Substitutions in a nanobody against a Parvibacter caecicola acyl-CoA synthetase

Our target is acyl-CoA synthetase (AMP-forming)/AMP-acid ligase II from Parvibacter caecicola.

Target sequence: MTYLEEDAQRHPEKCAVEEESRSCSYGELLQLSRCVGSALAAAGARGRAVMVFMEKGIDALAVMMGALQAGAFYVPVDPHIPAERLTLIAGVLEDPIVVVSEETAGLANEAMGGGFC

Starting nanobody, numbered sequentially along the chain: QVQLVESGGSLVQPGGSLRLSCAASGRPSSIFAMGWFRQAPGKEREFVAAINLAVGSTNYADSAKGRFTLSRDNTKNTVYLQMNSLKPDDTAVYYCAANPFLIYLGGKPIFLYWGQGTQVTVSS

Folding the sequences together gives this model.
């Protein structure tokens, strides 16, 4: 754990994740989670909420694992949540890191004031 | 493995223009967003521009708005940064970046994959 976290923080730009298929291996999942954790740590995610606003699956799991590795905590949000509820959740999390997918970016823009392209 | 290769960095005079390219290979279908960052000597790496490869929507840093245009080619494997009205303050190493999903902190994107960088120098 410690060696992997230190290596990820030292070389965030060297993290290479193979995304060949939707049914990614457990090794591929761990590698993606480490890349997420490294990027989040470099961005100062420790102690922050990471709002996971995306469909359940490999990517969402990797984000949640990466958040924990970076010393953050994650808040999974139903991808079909009403915009008003999403705005409320975002307001109480005090400047969260927000992770969205292609499917949820539109609602995130509506609820949280844009910038999710 | 996703690989990002930048090109087009060079020396230009103030007021000039330059077009940077970034080609993605490996698993392009797993890439949802691409963008550009830059790092001047002694400064932190800063966001310049990003594009959603599915719909073509773009987002720019304030320093880039009105001067820089980010676009993609028809294959969605290459993005271009057209830089106009260049100033000495634009001198930096420009890095291409890519993501399989979108991560934001304070409206600034956080990227997982990075290129090696291309040098842009604007001489006064």
């Amino acid at each position: 754990m410690t060696y992997l976290e230190e290596d990820a923080q030292r070389h965030p730009e060297k993290c290479a994740v193979e995304e060949e298929s939707r049914s990614c291996s457990y090794g591929e999942l761990l590698q993606l989670s480490r890349c997420v954790g490294s990027a989040l740590a470099a961005a100062g995610a420790r102690g922050r909420a990471v709002m996971v606003f995306m469909e359940k699956g490999i990517d969402a799991l990797a984000v949640m694992m990466g958040a924990l590795q970076a010393g953050a905590f994650y808040v999974p949000v139903d991808p079909h949540i009403p915009a008003e509820r999403l705005t409320l959740i975002a307001g109480v999390l005090e400047d969260p890191i927000v992770v969205v997918s292609e499917e949820t970016a539109g609602l995130a823009n509506e609820a949280m004031g844009g910038g999710f392209c | 493995q996703v690989q990002l290769v930048e090109s087009g960095g060079s020396l230009v005079q103030p007021g000039g223009s330059l077009r940077l390219s970034c080609a993605a290979s490996g698993r392009p279908s797993s890439i949802f967003a691409m963008g550009w960052f830059r790092q001047a000597p002694g400064k932190e790496r800063e966001f310049v521009a990003a594009i959603n490869l599915a719909v073509g929507s773009t987002n720019y840093a304030d320093s880039a708005k009105g001067r820089f245009t980010l676009s993609r080619d028809n294959t969605k494997n290459t993005v271009y940064l057209q830089m106009n009205s260049l100033k000495p303050d634009d001198t930096a190493v420009y890095y291409c970046a890519a993501n399989p999903f979108l991560i934001y902190l304070g409206g600034k994107p956080i990227f997982l994959y990075w290129g090696q960088g291309t040098q842009v120098t604007v001489s006064s």

Every structure and binding outcome here comes from computation rather than experiment.

1. We begin in the binder's CDR3 loop with Leu112Phe. In the starting design, our current lead, this leucine rests against Val36 on a target helix. Applied to this binder, the substitution is predicted to be highly detrimental to binding. The phenylalanine finds no lasting contact, and the nanobody shifts on the target. The likely reason is that a broad, rigid ring does not fit where the smaller leucine sits.

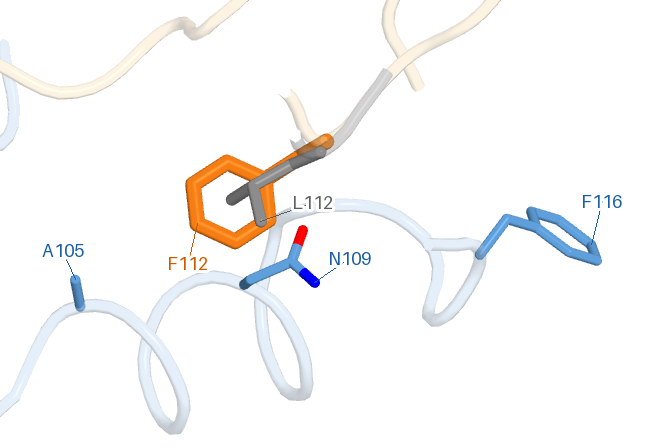
Leu112Phe, with the old binder laid onto the new pose, the old side chain in gray, the new one in orange, and target Ala105, Asn109 and Phe116 in blue. In every panel, a dashed line is a polar contact in that particular model; only those that persist from model to model count as bonds in the text.

2. Phe101Tyr adds a hydroxyl to a CDR3 ring that nestles among target Val36, Met54, Asp59, Val63 and Val99. With it in place, predicted binding is far weaker than for the current lead. The mutant has no reliably modelled binding position, so we cannot read its contacts. The original pocket is mostly nonpolar, and a hydroxyl would plausibly crowd it or be buried without a suitable partner.

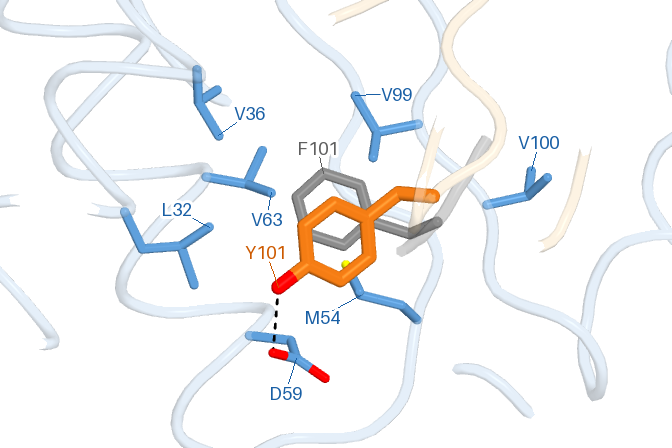
Phe101Tyr, with target Val36, Met54, Asp59, Val63 and Val99.

3. Tyr113Val shrinks a residue at the end of CDR3 that has no persistent contact with the target. Carrying it, the binder is expected to be severely impaired relative to the current lead. This mutant cannot be placed on the target with confidence, and the contacts do not explain why. Perhaps the tyrosine supports the shape of the loop.

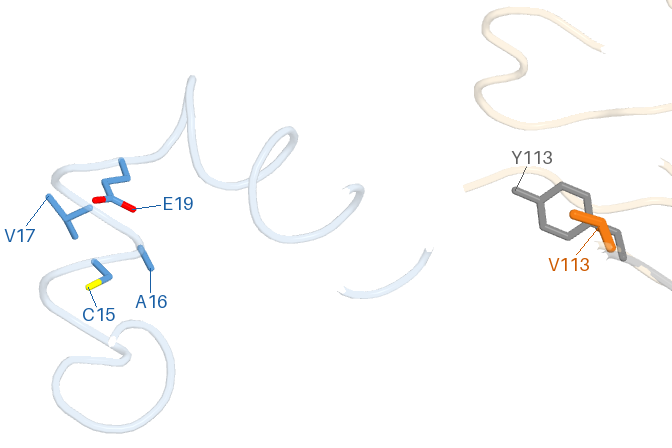
Tyr113Val, with target Cys15, Ala16, Val17 and Glu19.

4. We move to CDR1 for Phe32Asn, where the binder's ring lies against target Glu102. The substitution is predicted to do great harm to binding. Asparagine only grazes Glu102, and the binder settles differently. Although glutamate is charged, its side chain has a hydrocarbon stem, and a short polar residue probably covers that stem poorly.

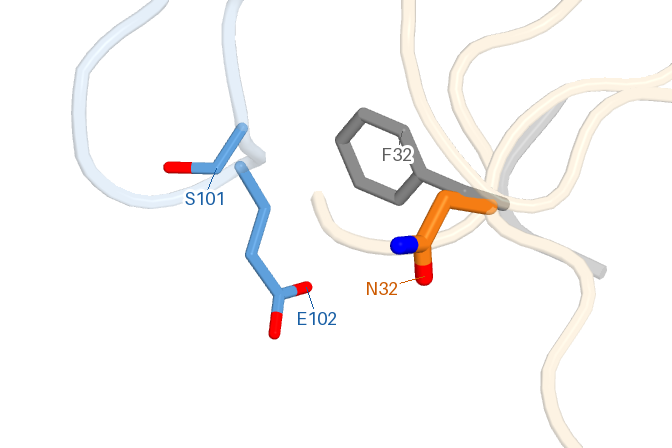
Phe32Asn, with target Ser101 and Glu102.

5. Ile103Gly removes a CDR3 side chain that leans on Val99, in a target strand. With glycine in place, computed binding is much weaker than for the current lead, which is still the starting design. No dependable arrangement of the complex emerges. We can infer two possible costs: a hydrophobic contact disappears, and the backbone loosens between binder Leu102 and Tyr104, which both hydrogen-bond to that strand.

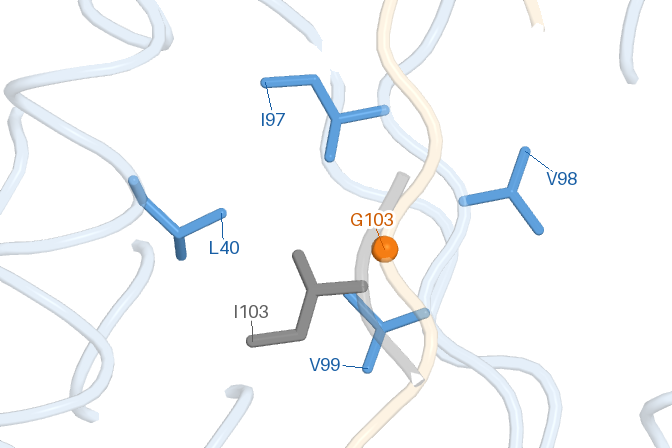
Ile103Gly, with target Leu40, Ile97, Val98 and Val99.

6. Leu112Ile takes the leucine that touches target Val36 and moves its branch closer to the backbone. Carrying this substitution, the binder is improved in predicted binding, and it becomes the current lead. Isoleucine reaches Cys35, Val36 and Ala39 along the target helix. Binder Phe101 also gains target Leu32, and binder Tyr113 gains target Cys35. Taken with the phenylalanine result, this suggests that the helix surface suits a compact aliphatic side chain and is sensitive to its shape.

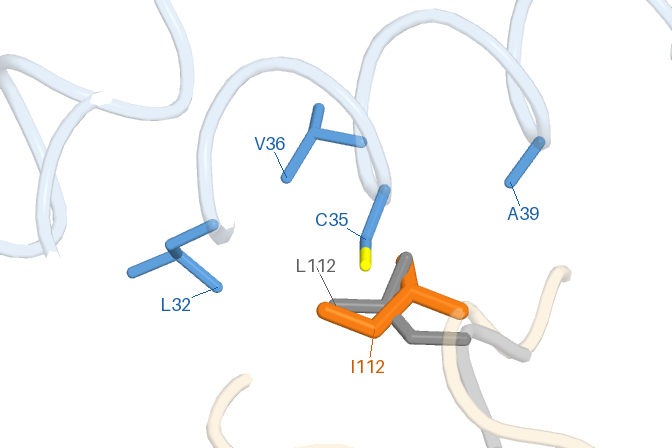
Leu112Ile, with target Leu32, Cys35, Val36 and Ala39.

7. With Ile112 carried forward, we try Leu102Lys in CDR3. The leucine touches target Val100, and the two backbones share a hydrogen bond. Applied to this binder, the substitution is predicted to be detrimental. Yet lysine keeps both interactions, and it also touches target Cys117 and hydrogen-bonds to its backbone. The contacts therefore do not account for the loss, though partly shielding a charge from water may cost more than the new bond returns.

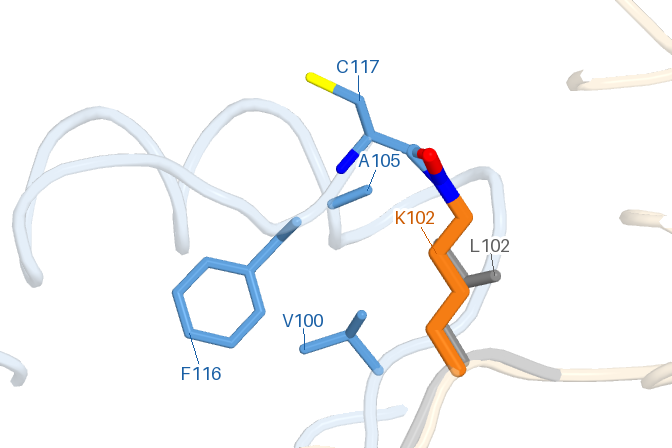
Leu102Lys, with target Val100, Ala105, Phe116 and Cys117.

8. Arg27Thr replaces a CDR1 arginine that has no stable target contact in the current lead. With threonine in place, modelled binding is about the same. The new residue does not engage the target either, which probably explains why losing length and charge matters so little. We keep the arginine.

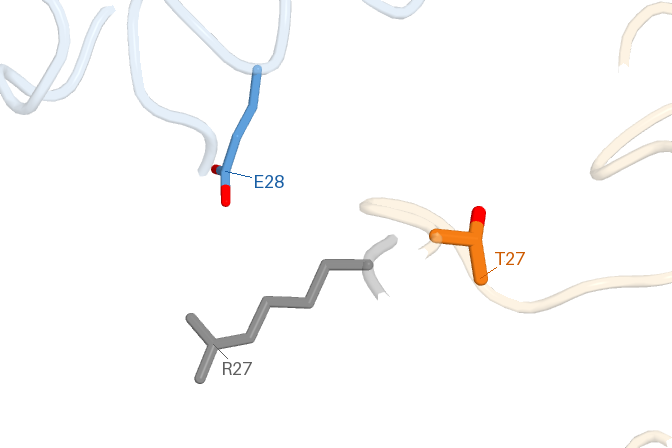
Arg27Thr, with target Glu28.

9. Leu105Lys changes a CDR3 leucine that now lies against target Arg48 and Ile97. Carrying it, the binder is essentially unchanged in predicted binding, and the current lead stays. Lysine keeps both neighbors, touches target Ala43 and hydrogen-bonds to its backbone, but it brings a positive charge near Arg48. Elsewhere, binder Tyr104 gains a hydrogen bond to the backbone of target Gly115, while binder Phe101 loses target Leu32. The lysine's hydrocarbon stem may stand in for leucine, with the gains and penalties roughly cancelling.

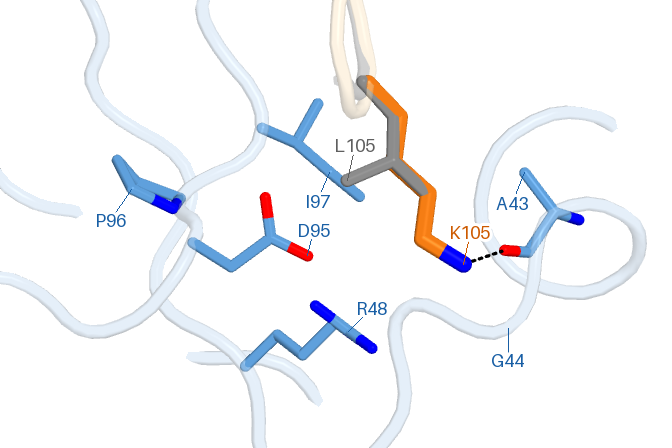
Leu105Lys, with target Ala43, Arg48, Asp95 and Ile97.

10. Leu105Ile replaces that same leucine, beside target Arg48 and Ile97, with its isomer. This substitution is predicted to hurt binding. Isoleucine holds on to Ile97 but trades Arg48 for Ala43, the binder moves, and its Tyr104 gains a hydrogen bond to the backbone of target Gly115. Leucine and lysine are both unbranched at the first side-chain carbon, so branching there may be what this part of the loop resists.

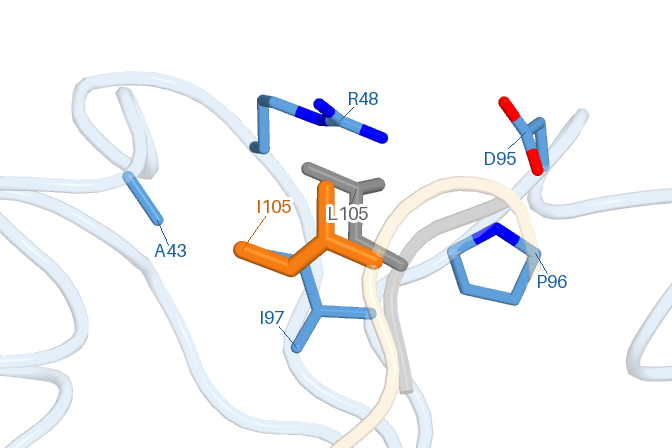
Leu105Ile, with target Ala43, Arg48, Asp95, Pro96 and Ile97.

11. Gly106Tyr puts a large ring on a CDR3 residue that only brushes target Asp95. With it in place, binding is expected to be far weaker than for the current lead. Tyrosine lies against Asp95 and hydrogen-bonds to target Arg48, while binder Gln1 loses its contact with target Gln31. These changes hardly explain so large a drop. Glycine can adopt backbone angles that other residues find costly, and the loop may need that freedom here.

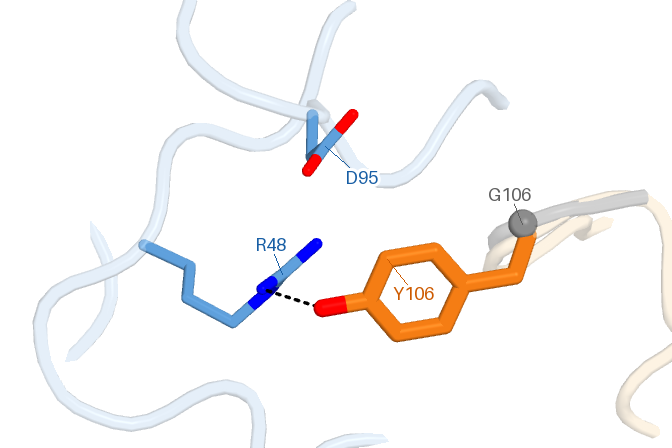
Gly106Tyr, with target Arg48 and Asp95.

12. Tyr104Phe removes a hydroxyl in CDR3. The tyrosine pairs backbone to backbone with target Val98, rests on Gly115 and Phe116, and hydrogen-bonds to the backbone of Cys117. Carrying phenylalanine, the binder is computed to bind about as well as the current lead, which we retain. The bond to Cys117 goes, as does the contact of binder Phe101 with target Leu32, but the backbone pairing and ring contacts survive. The hydroxyl apparently adds little.

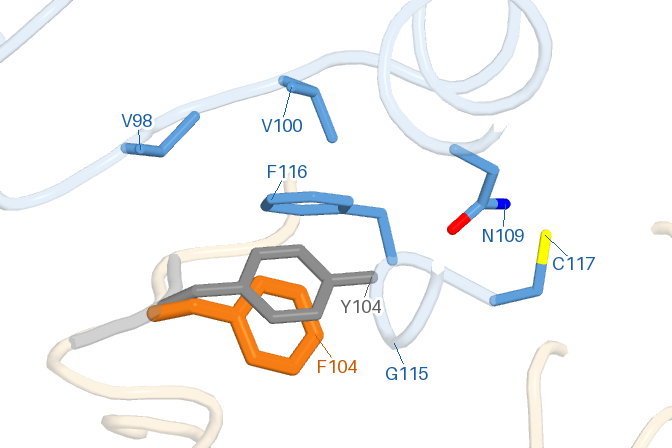
Tyr104Phe, with target Val98, Gly115, Phe116 and Cys117.

13. Leu102Ala trims the leucine that meets target Val100 through both side chain and backbone. Applied to this binder, it is predicted to be neutral, and we do not carry it forward. Alanine gives up the packing but preserves the backbone hydrogen bond. The backbone thus seems to do the main work here, although lysine shows that keeping this bond does not make every side chain acceptable.

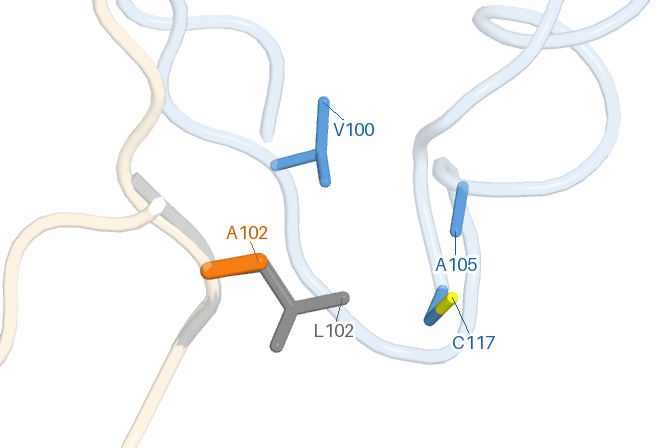
Leu102Ala, with target Val100, Ala105 and Cys117.

14. Pro109Arg changes a CDR3 proline with no consistent target contact. With arginine in place, predicted binding roughly matches the current lead, so proline stays. The arginine just skims target Cys117, and binder Leu105 picks up target Ala43. This position probably lies at the margin of the interface, where neither residue contributes much.

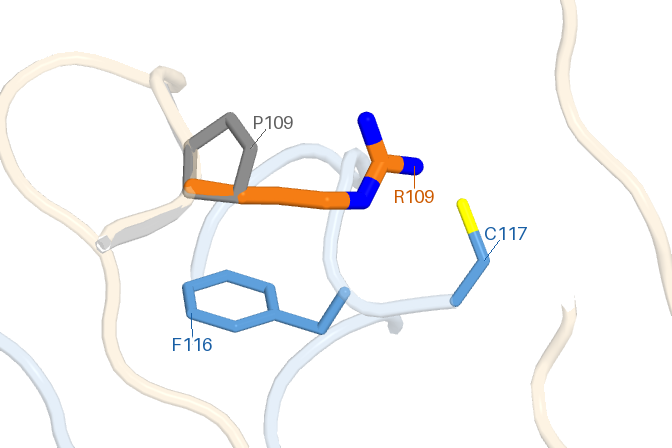
Pro109Arg, with target Phe116 and Cys117.

15. Phe32His exchanges the CDR1 ring against target Glu102 for a smaller, more polar one. Carrying it, the binder is impaired in modelled binding relative to the current lead. Histidine makes only a glancing contact with Glu102, as asparagine does, though the penalty is smaller. A ring alone appears insufficient, and neither polar residue seems to profit from the nearby carboxylate.

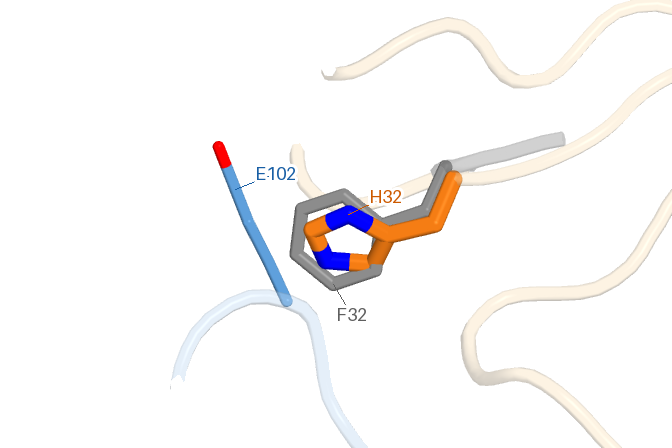
Phe32His, with target Glu102.

16. Tyr104Ile removes the ring that rests on target Gly115 and Phe116, from the residue that hydrogen-bonds to Val98 and Cys117. The substitution is predicted to make little difference to binding, and tyrosine stays. Isoleucine retains only the backbone bond to Val98 and the contact with Phe116. All three residues tried here share these two interactions, which suggests that they are the useful ones.

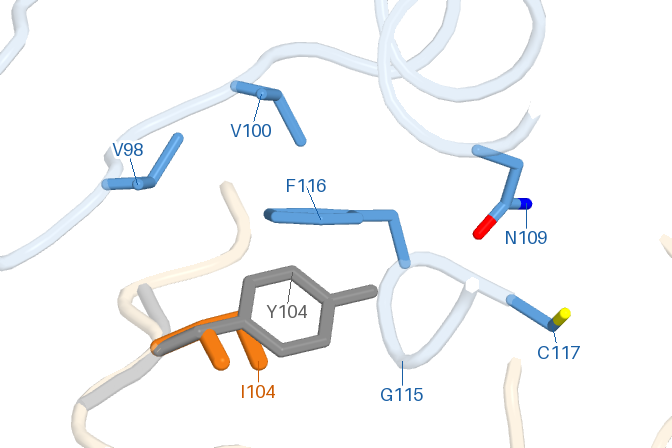
Tyr104Ile, with target Val98, Gly115, Phe116 and Cys117.

17. Phe32Leu puts an aliphatic side chain in place of the CDR1 ring beside target Glu102. With it in place, predicted binding is stronger, and this mutant becomes the current lead. The new leucine fits against both Ser101 and Glu102, although binder Phe101 loses its contact with the target's own Leu32. Since asparagine and histidine both fare worse than phenylalanine, the site probably favors nonpolar bulk, with leucine offering the closer fit.

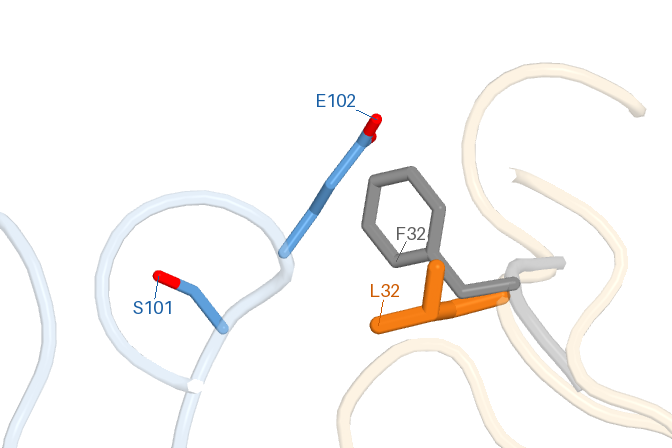
Phe32Leu, with target Ser101 and Glu102.

18. Arg27Gly removes the CDR1 arginine side chain, which in the current lead hydrogen-bonds to the backbone of target Ser23. Carrying glycine, the binder is about unchanged in expected binding, so arginine stays. Glycine has no lasting contact, but the backbone of binder Pro28 now hydrogen-bonds to target Arg22, and binder Ser29 bonds to target Arg22 and Asp59. The loop appears to compensate through these neighbors.

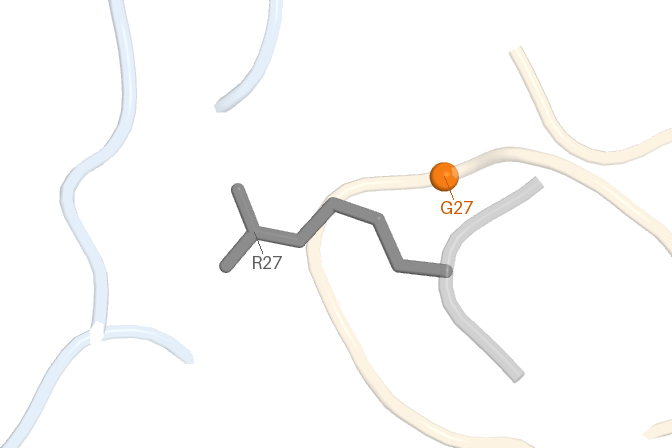
Arg27Gly, with the old binder laid onto the new pose and no target residue near enough to be drawn.

The best design overall is mutant 17, which carries Leu112Ile and Phe32Leu. It is predicted to bind far better than the starting nanobody, and its interface is modelled with confidence.

Final sequence: QVQLVESGGSLVQPGGSLRLSCAASGRPSSILAMGWFRQAPGKEREFVAAINLAVGSTNYADSAKGRFTLSRDNTKNTVYLQMNSLKPDDTAVYYCAANPFLIYLGGKPIFIYWGQGTQVTVSS

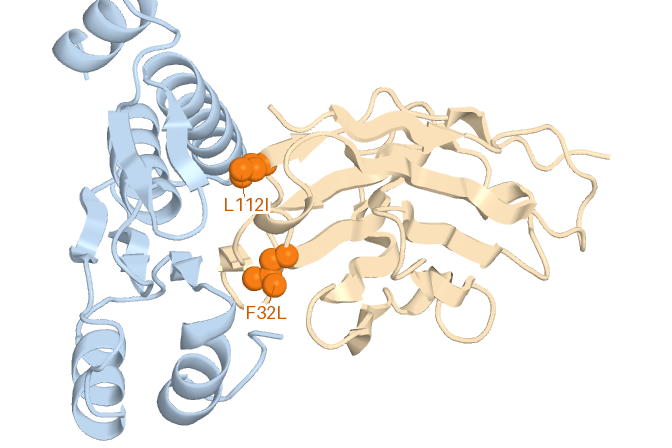
The whole final complex, with the target in pale blue, the binder in pale orange, and the side chains from Phe32Leu and Leu112Ile as orange spheres.

So what does this target want from a binder? The predictions favor a largely hydrophobic CDR3 that pairs with a target strand and covers the neighboring helix. Binder Phe101 sits among target Val36, Met54, Asp59, Val63 and Val99, and binder Ile103 lies on Val99; both are best preserved. Binder positions 102 and 104 supply backbone hydrogen bonds to target Val100 and Val98, and allow more choice: leucine or alanine at 102, and tyrosine, phenylalanine or isoleucine at 104.

Along the helix, the predictions favor isoleucine at binder position 112, against target Cys35, Val36 and Ala39, flanked by binder Tyr113 and the untested Ile110. At binder position 105, leucine or lysine suits target Arg48 and Ile97. In CDR1, leucine is preferred at position 32, against target Ser101 and Glu102. Binder positions 27 and 109 tolerate the substitutions tried.

The predictions argue against polar residues at binder position 32, a hydroxyl on the ring at 101, lysine at 102, glycine at 103, isoleucine at 105, a bulky replacement for Gly106, an aromatic ring at 112 and valine at 113. Here they reward well-fitted aliphatic side chains, while extra hydrogen bonds alone bring no predicted gain in binding.